Interviewer: How does a nanobody grip a site that mixes exposed strand backbone and aromatic rings with both acidic and basic side chains? That is the problem on this deazaflavin-dependent oxidoreductase, a nitroreductase family protein from the Terrabacteria group.

The target sequence is MGQSQRDMRAALQRRSEIEITVKGRNSGRSYSYPVWFVLEGEALYLLPVRGTETGWYKNLRQAPTLQVRAGQQALTANVRLIEDQSRVAAIAERFREKYGASQIQTYYPLINVAVEVPLTGRPG

The starting nanobody is DVQLVESGGGVVQPGGSLRLSCVASGYGVEALDMGWYRQAPGKEREKVAHINVNLRITYADSAKGRFTISRDESKNTVYLQMNSLRPEDTAAYYCRAEDFLSGRSYWGQGTLVTVSS

Folding the sequences together gives this model.
């Protein structure tokens, strides 16, 4: 995964917003969602804007697979759902550092879960 | 990107009801601030109802108590239930979606509502 992971990392480093695509738990249809993210180590992290009540988060609980698109780069990965509150708080602090505390307060009224997306997923 | 398709407009008598639907494709509606706007001939387009990503709802004064906006994520649809319709509600009704992260907005092509005796 050297070149495609490096290409995805480069794309992520240049962007403030990416798209995720998640399969709907009721319809079976996939929908895309523009999201913010932070990159750390070999993974990116997402905060669902309504925490555990966020629809695409609920979809991931049923089927923990999503596609990430950053520009021309795409990756499909199995994700990990992070419910440990100390880890969630640390991720939220990284979001505040990247996007500003005022922006996070405005757009994230409930932060009780995070999603880890490994960059080691398959291209496409 | 998202495409929005409105439906449910038509001709109805004063006091009647209509339910407008806005079906989104591409983006999931929970990631979008969604709203209904209307424009009568010769008038400016005005907001009627709005539901944000956090489910906070606002209404124009002319709609309060008569109209209800709702969101069904499983059908990727936003609705406007319009009750106690009046002739002054006659307008083209438009669905609008906004990606609050980028500020980009998207409009449907509209559905006509005519309230006449």
């Amino acid at each position: 995964m050297g070149q495609s992971q490096r290409d995805m990392r480069a794309a992520l480093q240049r962007r403030s917003e990416i798209e995720i695509t998640v399969k709907g738990r009721n319809s079976g249809r996939s929908y895309s969602y523009p999201v913010w993210f932070v990159l750390e180590g070999e993974a990116l992290y997402l905060l669902p804007v309504r925490g555990t009540e966020t629809g695409w988060y609920k979809n991931l609980r049923q089927a923990p697979t999503l596609q990430v698109r950053a520009g021309q780069q795409a990756l499909t990965a199995n994700v990990r759902l992070i419910e440990d509150q100390s880890r969630v708080a640390a991720i939220a602090e990284r979001f505040r550092e990247k996007y500003g505390a005022s922006q996070i307060q405005t757009y994230y009224p409930l932060i009780n879960v995070a999603v880890e997306v490994p960059l080691t997923g398959r291209p496409g | 990107d998202v495409q929005l398709v409105e439906s449910g407009g038509g001709v109805v008598q004063p006091g009647g009801s209509l339910r407008l639907s806005c079906v989104a494709s591409g983006y999931g509606v929970e990631a979008l601030d969604m709203g209904w706007y209307r424009q009568a001939p010769g008038k400016e387009r005005e907001k009627v109802a709005h539901i944000n990503v956090n489910l906070r709802i606002t209404y124009a004064d002319s709609a309060k108590g008569r109209f209800t906006i709702s969101r069904d994520e499983s059908k990727n649809t936003v609705y406007l239930q319009m009750n106690s319709l009046r002739p002054e509600d006659t307008a083209a009704y438009y669905c609008r979606a906004e990606d609050f992260l980028s500020g980009r907005s998207y409009w449907g092509q509209g559905t006509l509502v005519t309230v006449s005796s």

Designer: The structures and binding effects here all come from prediction, and none is measured. Numbering is sequential along each chain, not by an antibody scheme.

The binder's CDR1 lies along a target strand, with G26 and G28 hydrogen-bonding backbone to backbone with target S32. Binder Y27 hydrogen-bonds to target E19, and binder E30 to the backbone of target G55 and W56. CDR2 touches target R50 and P109, while CDR3 reaches target E17, P34 to W36, and Y107.

Interviewer: Rate G to H at position 28, L to Q at 55 and S to L at 102: helps, hurts, or neutral?

Designer: Neutral, as predicted, so the start remains the running best. Binder H28 keeps the backbone bond and adds packing on target Y31 and Y33, and binder L102 settles against target E17. But Q55 only grazes target R50, where leucine packed, and binder G26 loses its backbone bond. Gains and losses may cancel.

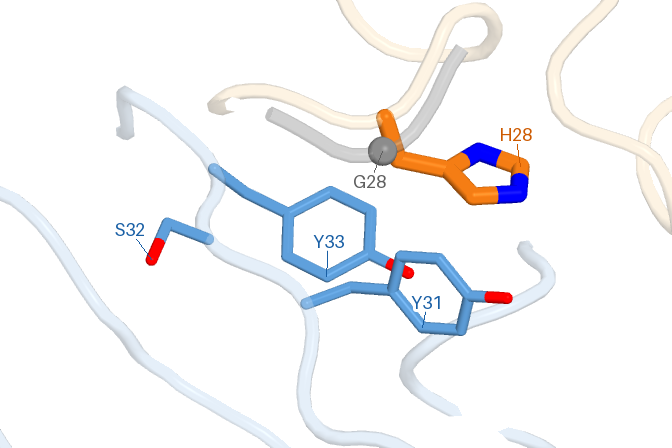
G to H at position 28 beside target Y31, S32 and Y33, with the old side chain gray, the new one orange and the target blue. Each close-up shows one of several predicted models, with close polar atoms joined by dashes; a bond that most other predictions lack is treated as absent in the text.

Interviewer: What's the binding outcome of A to S at position 31, N to H at 54 and F to Y at 100?

Designer: A predicted improvement, and all three carry forward. Binder N54 touched only target P109; histidine also packs on target Y107 and hydrogen-bonds to its backbone. Binder Y100 keeps Y107 and adds target V49, while S31 keeps target Y33 but loses P34. The fuller grip around Y107 plausibly accounts for the gain.

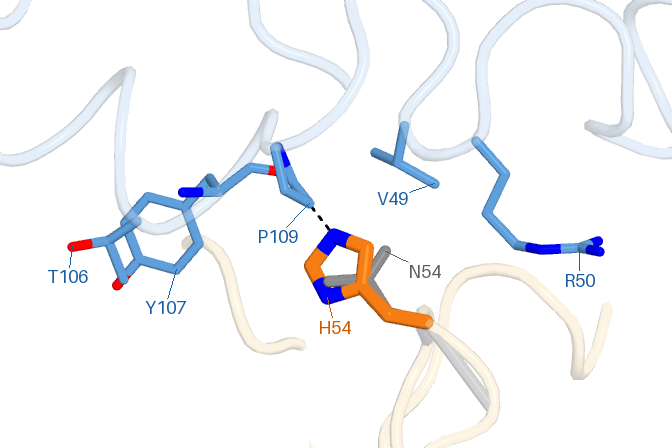
N to H at position 54, near target Y107 and P109.

Interviewer: Explain what Y to V at position 27, D to Q at 99 and Y to F at 100 do to binding.

Designer: They severely impair predicted binding. The variant has no reliable placement, so I can only reason from the old contacts. Valine cannot make binder Y27's hydrogen bond to target E19, and would probably cover less of target S32 and P34.

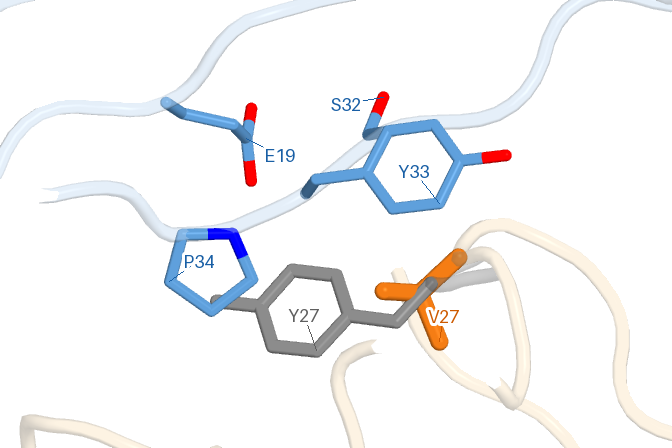
Y to V at position 27, near target E19, S32 and P34.

Interviewer: How do you rate S to W at position 31 with L to Y at 101?

Designer: They hurt predicted binding badly, leaving no dependable pose. Binder S31 sits against target Y33, and L101 against target E17, V35 and W36. Large rings may not fit those spaces.

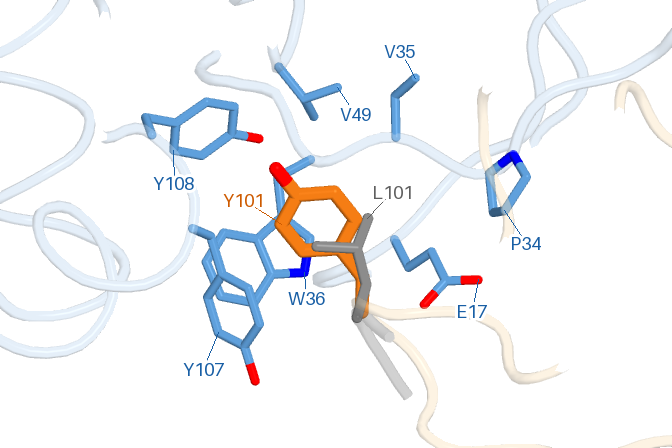
L to Y at position 101, laid onto the earlier pose near target E17, V35 and W36.

Interviewer: What comes of S to L at position 31, Y to F at 100 and L to V at 101?

Designer: A large predicted reduction, with the docking uncertain. Phenylalanine already worked at 100 in the starting model, so suspicion falls more on leucine crowding target Y33, or valine covering less of target V35 and W36.

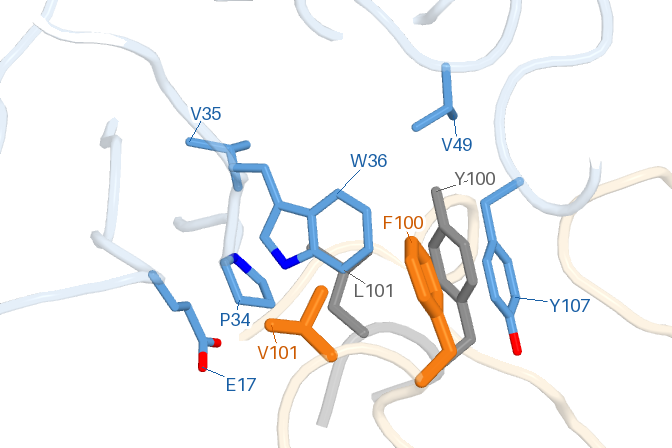
L to V at position 101 and Y to F at 100, near target V35, W36 and Y107.

Interviewer: What do G to S at position 28 and S to T at 31 do?

Designer: They sharply impair predicted binding, and no clear pose emerges. Both lie against the target strand around S32 and Y33. Threonine's branch may be awkward there, but histidine was tolerated at 28, and the contacts don't explain so large a fall.

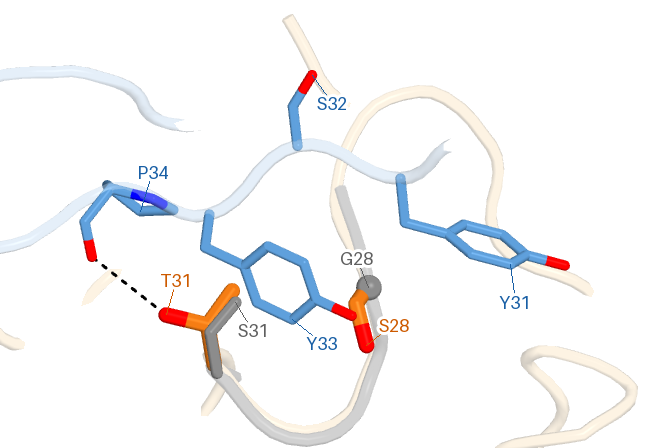
G to S at position 28 and S to T at 31, along target Y31 to P34.

Interviewer: Rate V to T at position 53, D to S at 99 and Y to N at 100.

Designer: They hurt greatly in the prediction, which finds no convincing complex. Binder V53 hardly reached target R50, but D99 rested on target P34, and Y100 on target V49 and Y107. Small polar replacements probably give up that packing.

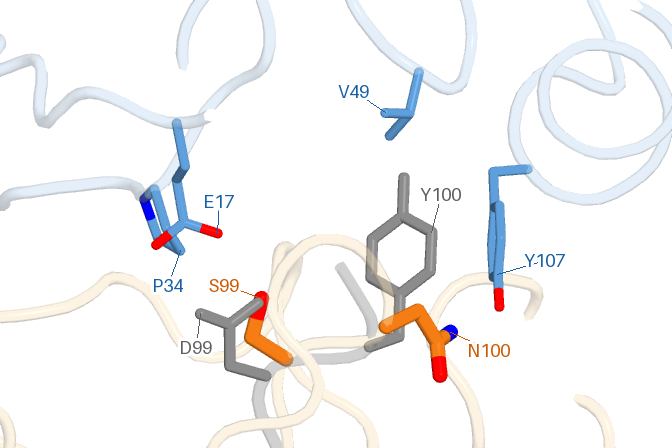
D to S at position 99 and Y to N at 100, near target P34, V49 and Y107.

Interviewer: What's the outcome of G to L at position 28, S to F at 31 and L to Y at 55?

Designer: A steep predicted reduction, without a trustworthy pose. All add bulk, beside target S32, Y33 and R50 respectively. Since 28 can hold histidine, crowding at 31 or 55 seems likelier.

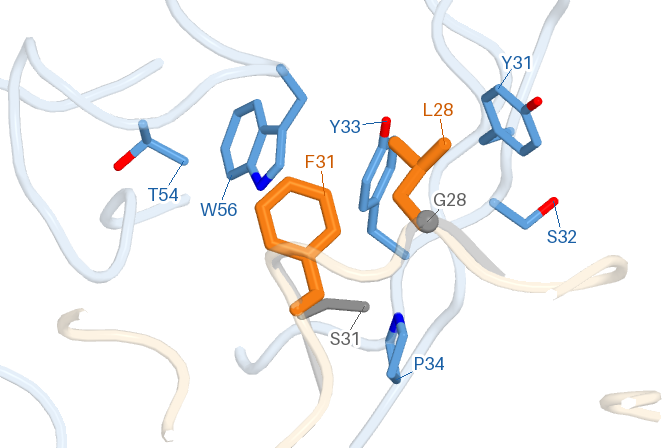
S to F at position 31 and G to L at 28, laid onto the earlier pose along target Y31 to P34.

Interviewer: Explain the effect of D to R at position 99, Y to F at 100 and L to P at 101.

Designer: Modelled binding is heavily impaired, and the binder finds no settled position. Arginine removes the like-charge pairing of binder D99 with target E17, which sounds helpful. But proline restricts the backbone and may distort CDR3 where leucine met target V35 and W36.

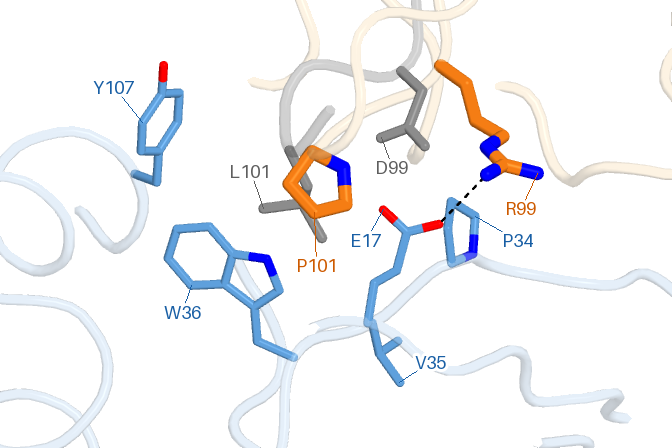
L to P at position 101 and D to R at 99, near target E17, P34 and W36.

Interviewer: Do G to W at position 28 and E to Q at 30 help, hurt, or neither?

Designer: They hurt predicted binding severely, and the pose becomes unreliable. Binder E30 hydrogen-bonds to the backbone of target G55 and W56, in a helix. A carboxylate suits exposed backbone NH groups, so a neutral amide may hold less well. Tryptophan could also disturb the pairing with target S32.

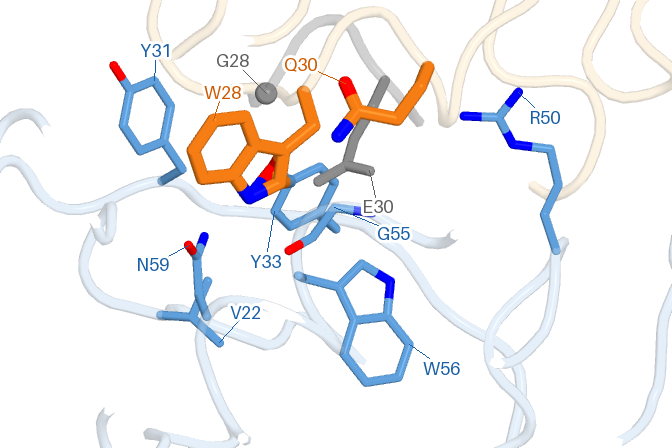
E to Q at position 30 and G to W at 28, near target Y33, G55 and W56.

Interviewer: What results from S to P at position 31, Y to R at 100 and L to P at 101?

Designer: A large predicted reduction, with no credible docking. Prolines may reshape both CDR1 and CDR3, while arginine replaces the ring against target V49 and Y107 with a flexible, charged chain.

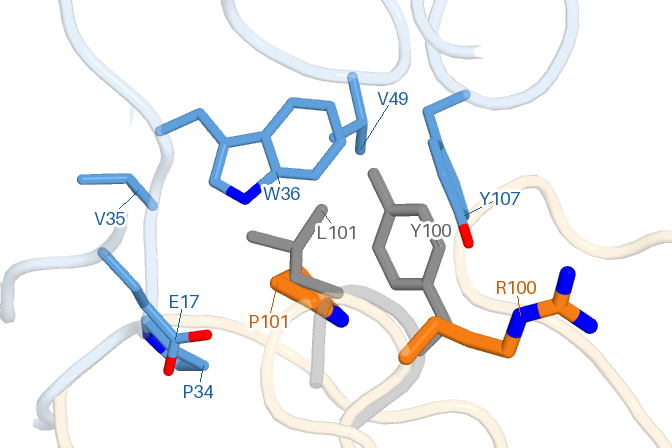
L to P at position 101 and Y to R at 100, laid onto the earlier pose near target W36, V49 and Y107.

Interviewer: Explain what V to I at position 53, L to T at 101 and G to R at 103 do.

Designer: They greatly enhance predicted binding, making this the running best. Binder V53 only skimmed target R50, whereas the longer isoleucine packs on target V49. Binder T101 keeps leucine's contacts, adds target P34, and hydrogen-bonds through its backbone to target W36. Binder S31 gains a bond to P34's backbone, and D99 no longer lies close to target E17.

Position 103 makes no consistent contact before or after. Threonine may let CDR3 seat more closely, though no change is isolated.

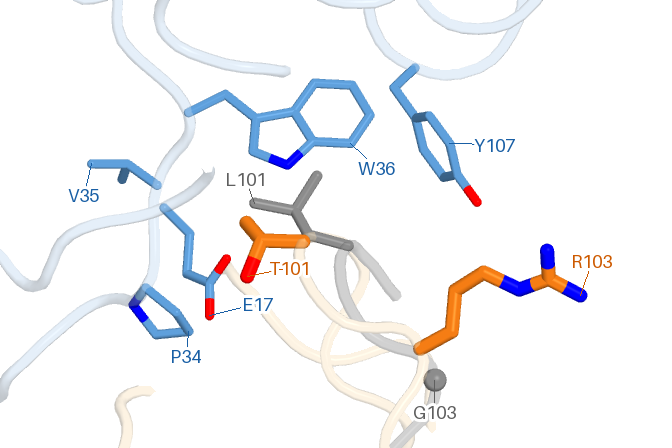
L to T at position 101 and G to R at 103, with target E17, P34, W36 and Y107.

Interviewer: Rate S to R at position 31, L to V at 55 and Y to S at 100.

Designer: They hurt badly by prediction, leaving the placement unresolved. Arginine removes the serine that bonds to target P34, valine may fall short of target R50, and serine cannot replace a ring against target Y107.

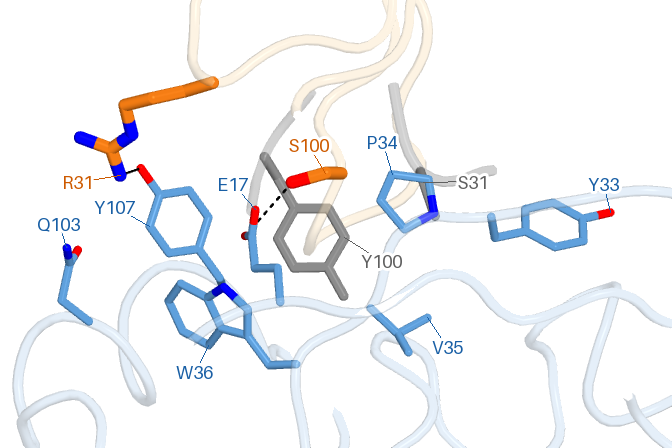
Y to S at position 100 and S to R at 31, near target Y33, P34 and Y107.

Interviewer: What's the outcome of G to L at position 26, Y to P at 27 and S to R at 31?

Designer: A major predicted reduction, with no firm pose. Binder G26 now only brushes the target, so it has little contact to lose. Losing Y27's bond to target E19 and crowding target P34 with arginine seem likelier causes.

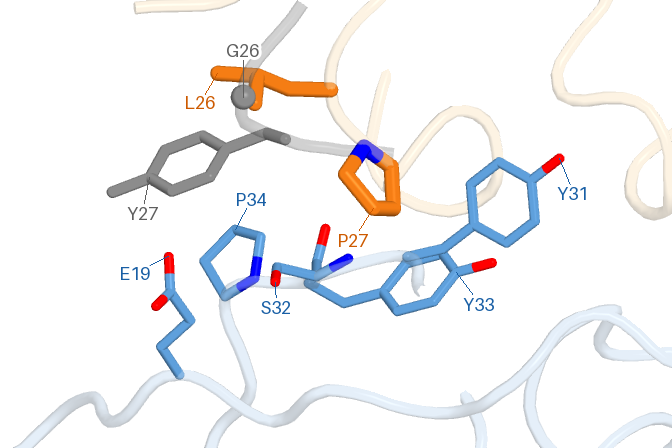
Y to P at position 27 and G to L at 26, near target E19, S32 and P34.

Interviewer: What do Y to F at position 27, D to W at 99 and Y to A at 100 do?

Designer: They strongly impair predicted binding, and no pose is dependable. Phenylalanine lacks the hydroxyl for target E19, tryptophan may crowd target P34, and alanine would leave target V49 and Y107 less covered. Any could be responsible.

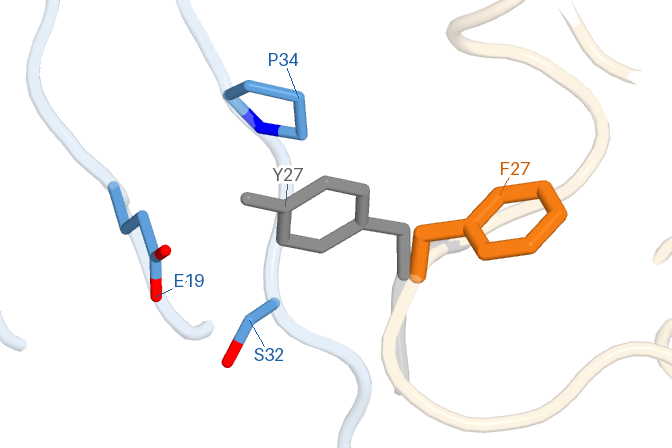
Y to F at position 27, laid onto the earlier pose near target E19, S32 and P34.

Interviewer: How do you rate G to D at position 26 with D to V at 99?

Designer: They help predicted binding, and both join the running best. Binder D26 restores the backbone bond to target S32. Binder V99 packs on target P34 as aspartate did, but a nonpolar side chain plausibly suits that ring better. Binder T101 gains a hydrogen bond to target E17, although it and S31 lose their packing on P34.

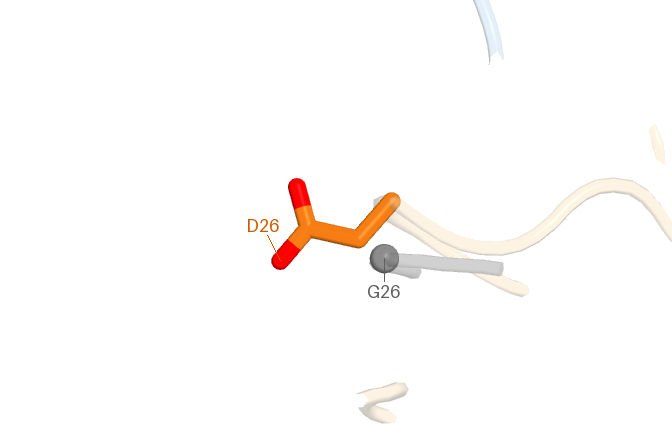
G to D at position 26, with no target residue close enough to be drawn.

Interviewer: What follows from S to D at position 31, I to V at 53 and Y to R at 100?

Designer: A large predicted reduction, with no reliable complex. Aspartate would normally be unable to donate the bond binder S31 probably offers target P34's carbonyl. The other changes threaten the packing on target V49 and Y107.

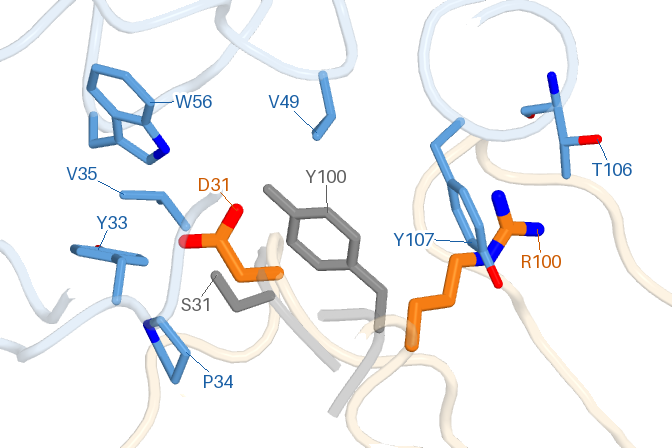
S to D at position 31 and Y to R at 100, laid onto the earlier pose near target P34, V49 and Y107.

Interviewer: Which design comes out best, and what does this target want?

Designer: The variant that adds D26 and V99 is best, predicted to bind far better than the start, with a confidently modelled interface. It also carries S31, I53, H54, Y100, T101 and R103, which here hydrogen-bonds to target Y107.

Its sequence is DVQLVESGGGVVQPGGSLRLSCVASDYGVESLDMGWYRQAPGKEREKVAHINIHLRITYADSAKGRFTISRDESKNTVYLQMNSLRPEDTAAYYCRAEVYTSRRSYWGQGTLVTVSS

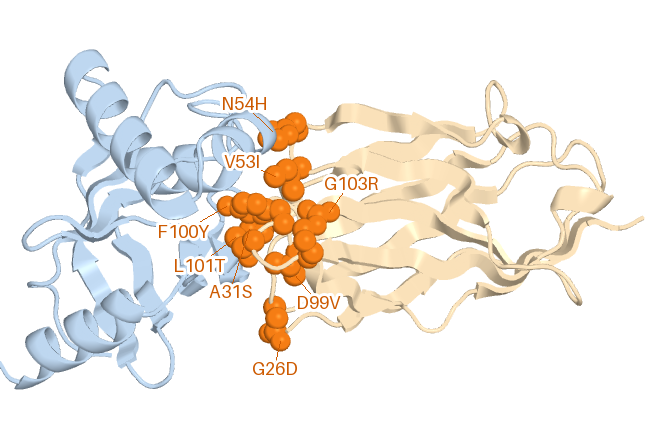
The final complex, with the target pale blue, the binder pale orange and side chains that differ from the start as orange spheres.

Designer: The predictions favor a CDR1 whose backbone pairs with target S32 at positions 26 and 28, with tyrosine at 27 for target E19, glutamate at 30 for the G55 and W56 backbone, and a small residue at 31. Around target V49 and Y107, they favor isoleucine at 53, histidine at 54 and an aromatic ring at 100. Valine at 99 suits target P34, and threonine at 101 suits target E17 and W36.

They argue against bulk at 31, prolines at these contacts, and losing the ring at 27 or 100. Since changes always come in groups, each preference remains an inference.